# Minibinder substitutions against an Enterococcus Spx/MgsR family protein

Target, an Spx/MgsR family RNA polymerase-binding regulatory protein: MIKVYYLSKTNSGRTAMRWLENHNLEYVDRKITKKNPIKVHEIKKILALAENGFDDLINARTKKFQALEINENECSTEYLIGILIQNPSVIKLPIIIDEKKIVIGFNEREIRCFLSKEYRRTQLLDSGSYYLEE

Starting minibinder: MPRLTDRSLLDDLAELARALAEGKADAEEFSAYGALLLLEAYRRMKRLGREDEFRRLYAEQFDAFQDRFYAEAPDASPGAVRNFERAKALFSEQ

Predicted structure:
């Protein structure tokens, strides 16, 4: 089952969910809020699928992250996970994830990984099928 | 005060291995998160200019992880397999 992590104020999260709906893909809406924060086991699952670990999750360019003045190389993974839980605005979002695959940020090319091979093959054929008018 | 990362990640790996041995962590968590910790440790040591030390410091943990990962391979997730192969490559590039 696909799950979409997002903050309430992000348009990219809504765009990701709309894309999934338009392609008939079911998903769970996972909004990160102060009353329902992202949890340790959720971050660990995300990190296990992320190609570059924390580098894929942390948006180091945010003013929030820079204000924390953290040296990532000197922190335990437990401490960094705590920072992400307490400061969700520093997480690169949306995160689209299932049991096997992850896409971080909305990227239309990358998110196609959630489509079946059959769907992708059929869609390619339909775009070039004008030869079949007989 | 934050601890130096290469020592902290050895502690993280030891804790994960202990949890698995005590039945407090399952094989999926061990295979998926263990590979992540090894990759993170490599990235940190590379950023510190200590890449040549990484293989020596983590060789024992990788050997134990690899043995356990092969025992669980039929059930390993695609993400765990991908990260395992990446971690394995780090110890083959000599």
């Amino acid at each position: 089952m696909i799950k979409v992590y997002y903050l309430s104020k992000t348009n990219s999260g809504r765009t990701a969910m709309r894309w999934l709906e338009n392609h008939n893909l079911e998903y769970v809406d996972r909004k990160i809020t102060k009353k329902n924060p992202i949890k340790v086991h959720e971050i660990k699952k995300i990190l296990a699928l992320a190609e570059n670990g924390f580098d894929d999750l942390i948006n180091a360019r945010t003013k929030k992250f820079q204000a924390l003045e953290i040296n990532e190389n000197e922190c335990s993974t437990e401490y960094l996970i705590g920072i992400l839980i307490q400061n969700p605005s520093v997480i690169k979002l949306p995160i689209i994830i299932d049991e096997k695959k992850i896409v971080i940020g909305f990227n239309e090319r990358e998110i196609r990984c959630f489509l079946s091979k059959e769907y992708r093959r059929t869609q390619l054929l339909d775009s070039g099928s004008y030869y079949l008018e007989e | 005060m934050p601890r130096l990362t290469d020592r902290s990640l050895l502690d993280d790996l030891a804790e994960l291995a202990r949890a698995l041995a005590e039945g407090k962590a399952d094989a999926e968590e061990f295979s998926a998160y263990g590979a992540l910790l090894l990759l993170e440790a490599y990235r940190r040591m590379k950023r510190l200019g200590r890449e040549d030390e990484f293989r020596r410091l983590y060789a024992e943990q990788f050997d134990a992880f690899q043995d356990r990962f092969y025992a669980e391979a039929p059930d390993a997730s695609p993400g765990a397999v991908r990260n395992f192969e990446r971690a394995k490559a780090l110890f083959s590039e000599q």

The site spans target residues K44 to D55 and E72 to I81, plus K100, and mixes hydrophobic side chains with acidic and polar loops. The binder meets it with helix 2, parts of helices 1 and 4, and its N-terminal loop. All structures and outcomes here are computed from models of the interface, not measured. Each candidate is compared with the incumbent, the best design so far.

## R47D

With R47D in helix 2, predicted affinity falls sharply. The arginine forms a salt bridge with target D55 and a hydrogen bond to target N73, whereas the aspartate candidate cannot be placed reliably. Reversing the charge probably turns attraction to D55 into repulsion.

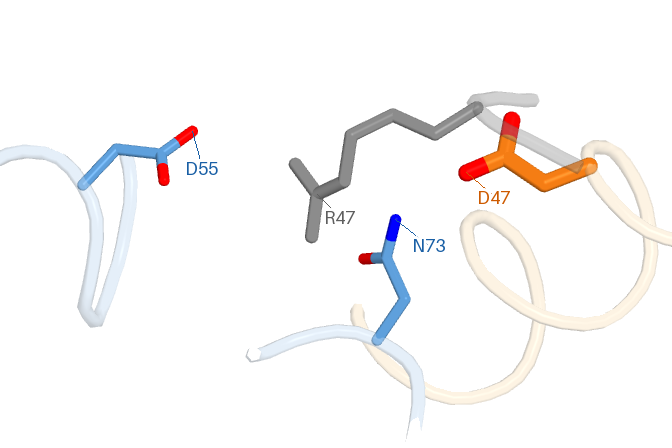
R47D beside target D55 and N73, with the old side chain gray, the new one orange and target residues blue. Throughout, dashed lines are the polar contacts of just the one model drawn; the description keeps to bonds found in a majority of the models.

## N83I

N83I, in helix 4, is strongly disfavored by the calculation. The asparagine hydrogen-bonds to the backbone of target A48, and with isoleucine no dependable binding mode emerges. A branched, nonpolar side chain may be a poor partner for this stretch of backbone.

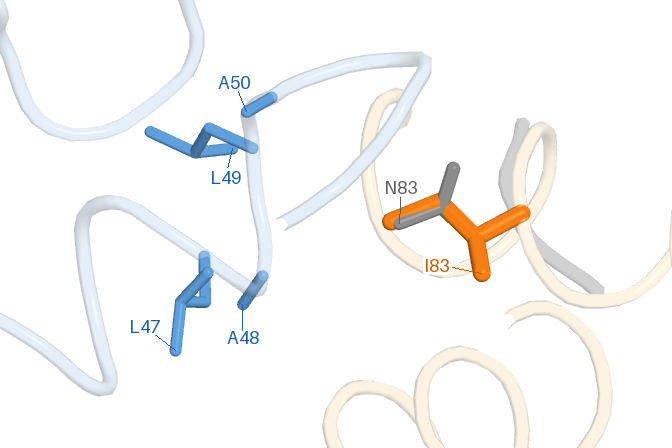
N83I with target L47, A48, L49 and A50.

## S8G

S8G, in the N-terminal loop, is predicted to strengthen binding and becomes the incumbent. The serine only grazes target S76, and glycine makes no consistent contact. Elsewhere, binder E29 now meets target K44 and binder Y33 reaches target I81, although binder E15 comes near the like-charged target E78. Glycine's backbone freedom may let the binder settle differently.

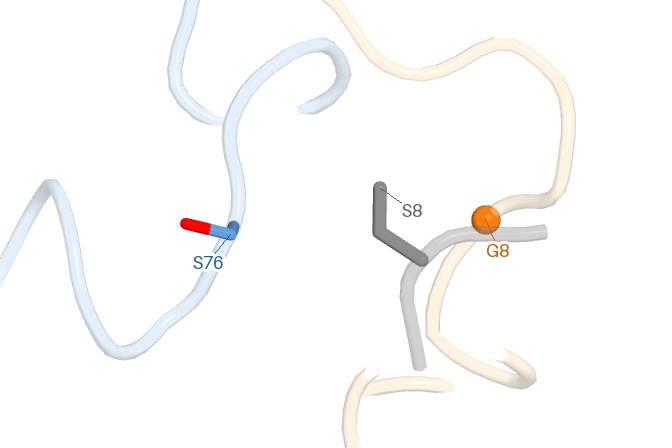
S8G near target S76.

## E51P

E51P, in binder helix 3, leaves predicted affinity about the same and is not kept. Neither residue has a lasting target contact. Binder R86 gains contact with the target's own E51, and binder E15 is no longer close to target E78, without net benefit.

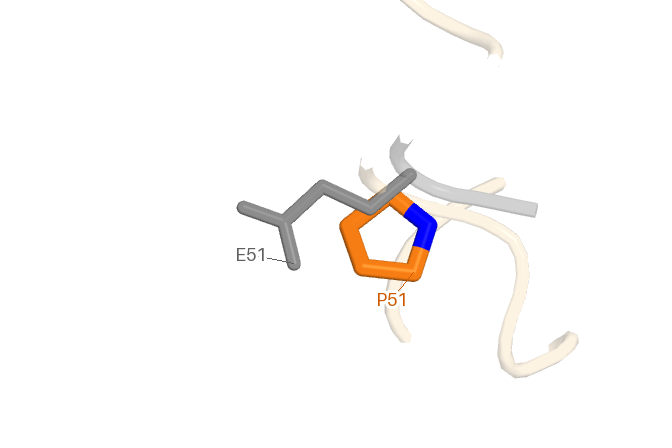
E51P, with no target residue near enough to draw.

## L48Q

The L48Q candidate is expected to be a much weaker binder. This helix 2 leucine merely brushes target N73, yet glutamine leaves the complex uncertain. So light a contact does not explain the loss; the leucine may support the binder's own fold.

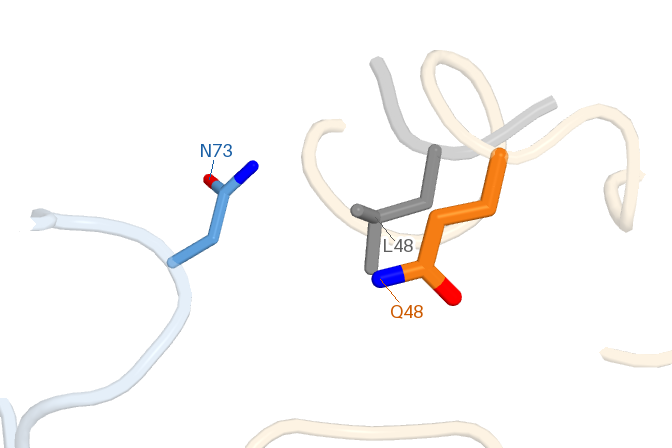
L48Q near target N73, with the variant laid onto the earlier pose.

## A32F and E40D

With A32F and E40D together in helix 2, the modelled interaction gets far weaker. The alanine lightly touches target A48, the glutamate skims target F54 and T77, and the candidate has no convincing docked arrangement. Phenylalanine could crowd the interface, or aspartate could destabilize the helix, but their effects cannot be separated.

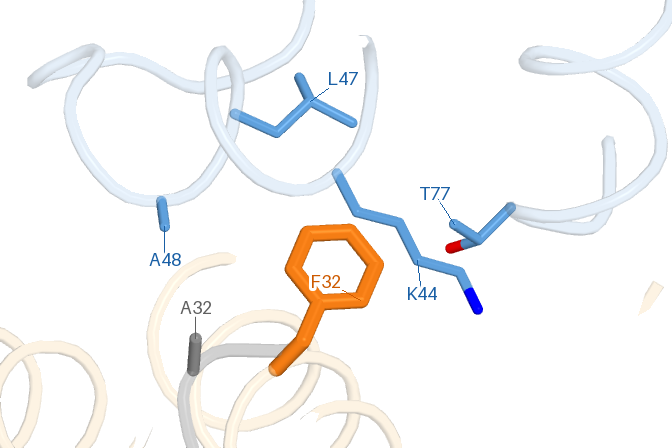
A32F with target K44, L47, A48 and T77.

## D12N

D12N, in helix 1, is predicted to weaken binding greatly. The aspartate lies against target S76 and hydrogen-bonds to both the backbone and side chain of target T77. With asparagine, the binder's placement becomes unreliable. The two are similar in size, suggesting that this spot needs a charged carboxylate with both oxygens accepting hydrogen bonds.

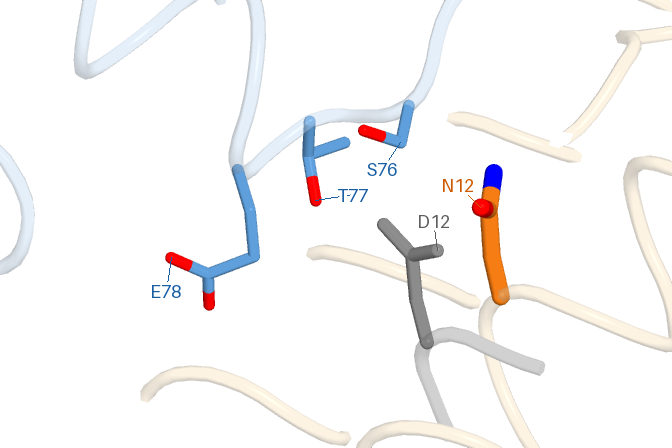
D12N with target S76, T77 and E78.

## L36F

Predicted affinity rises sharply with L36F, in helix 2, and this candidate takes over as the incumbent. Leucine contacts target L47, while phenylalanine keeps that contact and extends to target G53 and F54. The larger aromatic side chain appears to fill this hydrophobic patch more completely.

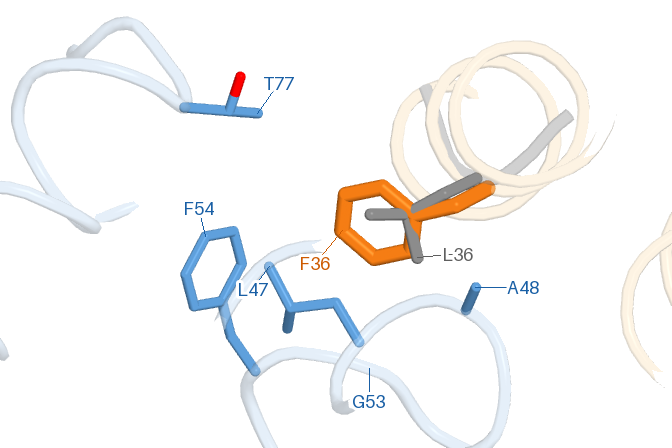
L36F with target L47, A48, G53, F54 and T77.

## T5S

T5S, in the N-terminal loop, makes little difference to the modelled interaction and is not carried forward. The incumbent's threonine has no persistent target contact, nor does serine, so the missing methyl group probably matters little.

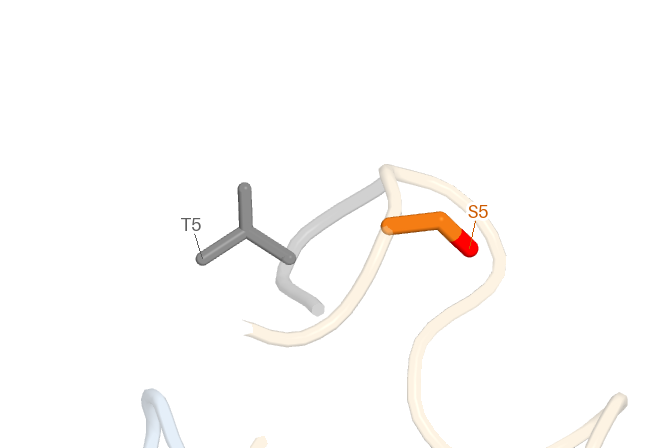
T5S, with the old binder laid onto the new pose and no target residue in drawing range.

## Y33L and R43H

The helix 2 pair Y33L and R43H is heavily disfavored by the calculation. The tyrosine rests against target K44 and hydrogen-bonds to target T77, while the arginine lies against target N52. The candidate yields no trustworthy complex. Leucine lacks the hydroxyl and histidine has less reach, so either or both could be responsible.

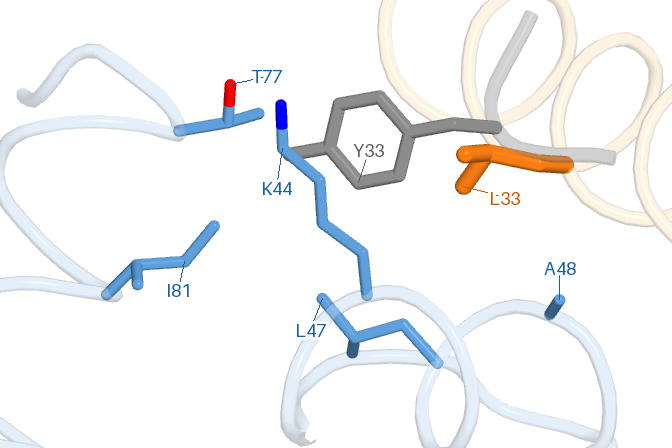
Y33L with target K44, L47, A48, T77 and I81.

## N83W

N83W, in helix 4, is expected to give a far weaker binder. Tryptophan retains a hydrogen bond to the backbone of target A48 and adds contacts with target A48, L49 and E51, so the contacts do not explain the drop. Taken with N83I, this suggests that the position suits a compact polar residue better than a hydrophobic one.

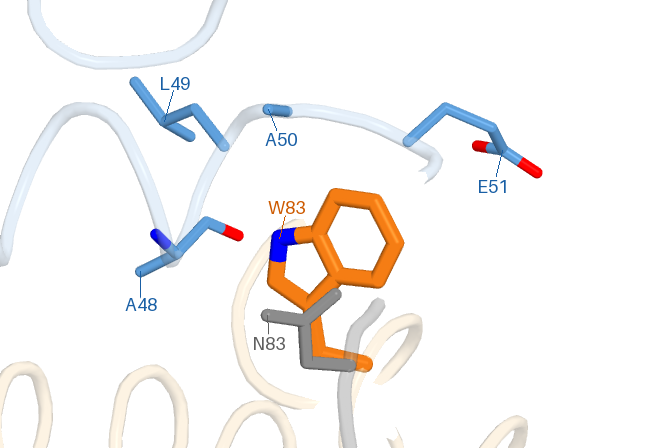
N83W with target A48, L49, A50 and E51.

## R3S

Predicted affinity holds roughly steady with R3S, in the N-terminal loop, and the incumbent stays. Arginine's marginal contact with target E74 disappears, and neighboring binder L4 loses touch with target C75 and S76. These contacts seem to contribute little here.

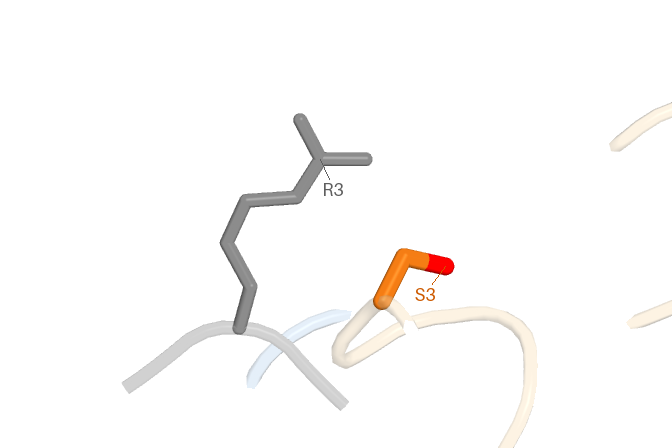
R3S, with the old binder laid onto the new pose and no target residue close enough to show.

## L4Y

L4Y, in the same loop, is neither favored nor disfavored by the calculation and is set aside. Like leucine, tyrosine lies along target E74, C75 and S76. It adds a hydrogen bond to the S76 backbone, and binder T5 now touches target E74. A bond in an exposed loop may do little more than replace one with water.

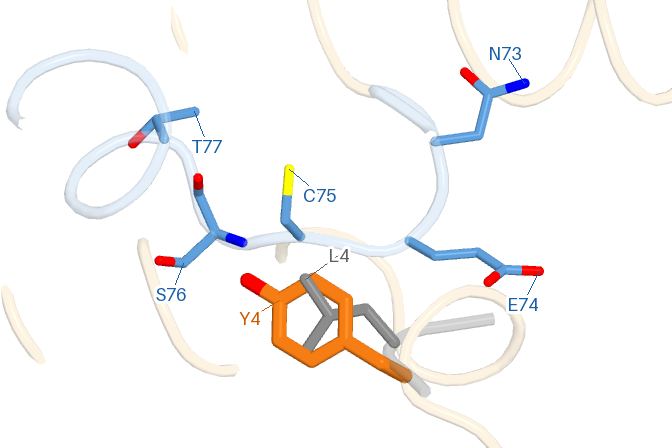
L4Y with target N73, E74, C75, S76 and T77.

## L4M

The modelled interaction is essentially unchanged by L4M, so leucine remains. Methionine covers the same target residues, E74, C75 and S76, and adds a backbone-to-backbone hydrogen bond with E74. This loop position appears to accept varied large side chains.

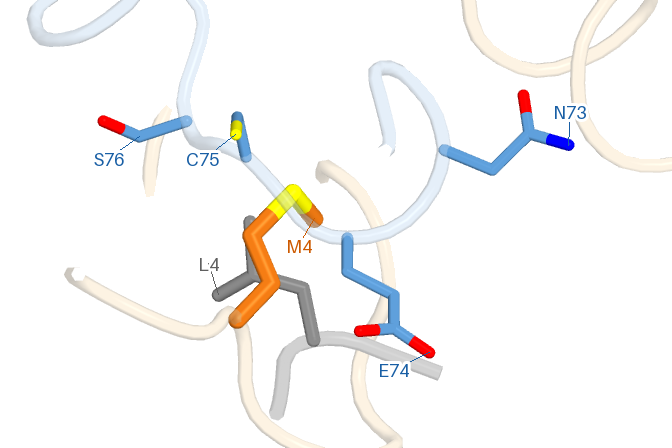
L4M with target N73, E74, C75 and S76.

## P2L and A76P

Together, the loop substitutions P2L and A76P are predicted to strengthen binding, and both enter the incumbent. Binder P2 only grazes target E74, whereas leucine sits against target Y79. Binder position 76 has no regular target contact before or after, and binder F36 loses its contact with target G53. Leucine may add hydrophobic contact and proline may stiffen its loop, but neither is tested alone.

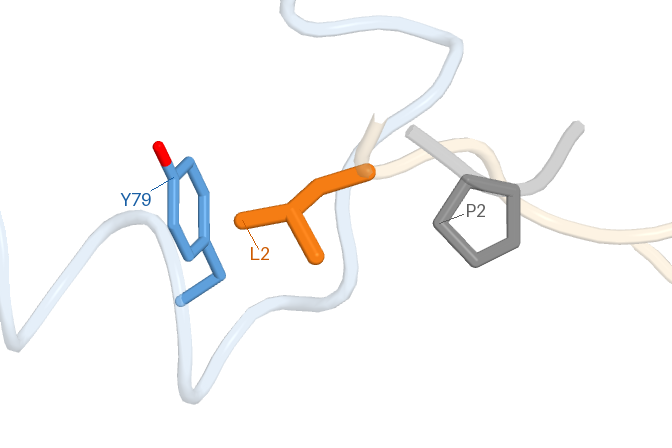
P2L beside target Y79, with the old binder laid onto the new pose.

## T5S and F54Y

Combining T5S in the N-terminal loop with F54Y in binder helix 3 leaves predicted affinity about level, and neither is adopted. Neither position holds a target contact before or after. Binder R82 gains contact with target L49, to no evident advantage.

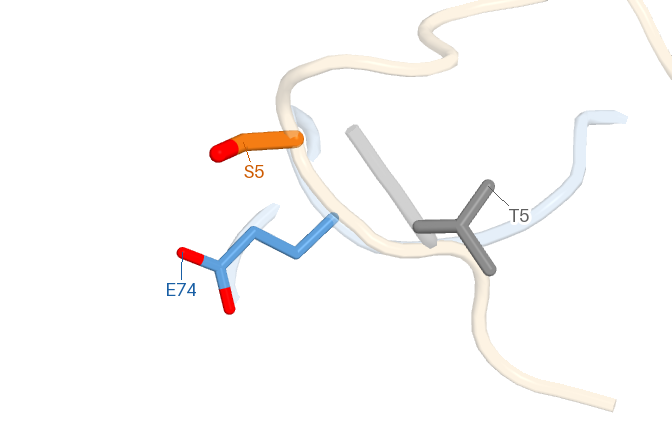
T5S near target E74, with the old binder laid onto the new pose.

## The final design

The best design overall carries P2L, S8G, L36F and A76P: MLRLTDRGLLDDLAELARALAEGKADAEEFSAYGAFLLLEAYRRMKRLGREDEFRRLYAEQFDAFQDRFYAEAPDPSPGAVRNFERAKALFSEQ

It is expected to be a much stronger binder than the starting design, and its interface is modelled with confidence.

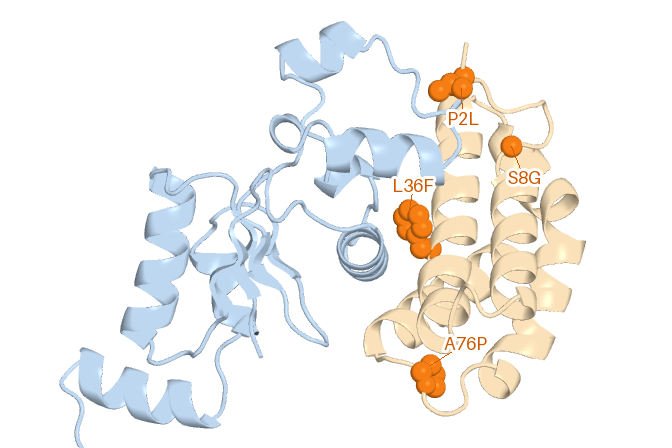
The final complex, with the target pale blue, the binder pale orange and side chains that differ from the start as orange spheres.

## What this target wants

The predictions favor an aromatic residue at binder position 36, against target L47 and F54, with specific polar partners around it. These are a carboxylate at 12 for target T77, arginine at 47 for target D55 and N73, and a compact hydrogen-bond donor at 83 for the target A48 backbone. Binder Y33 and R43 are worth keeping, as are A32 and E40, though each is changed only as part of a pair.

The calculation also favors glycine at binder position 8, and leucine at 2 combined with proline at 76. Binder positions 3, 4, 5, 51 and 54 tolerate the substitutions tried, without predicted gain.

The models argue against a negative charge at binder position 47, an amide at 12, isoleucine or tryptophan at 83, and glutamine in place of L48. Extra contacts alone do not guarantee higher predicted affinity, and a residue with little target contact may still be needed.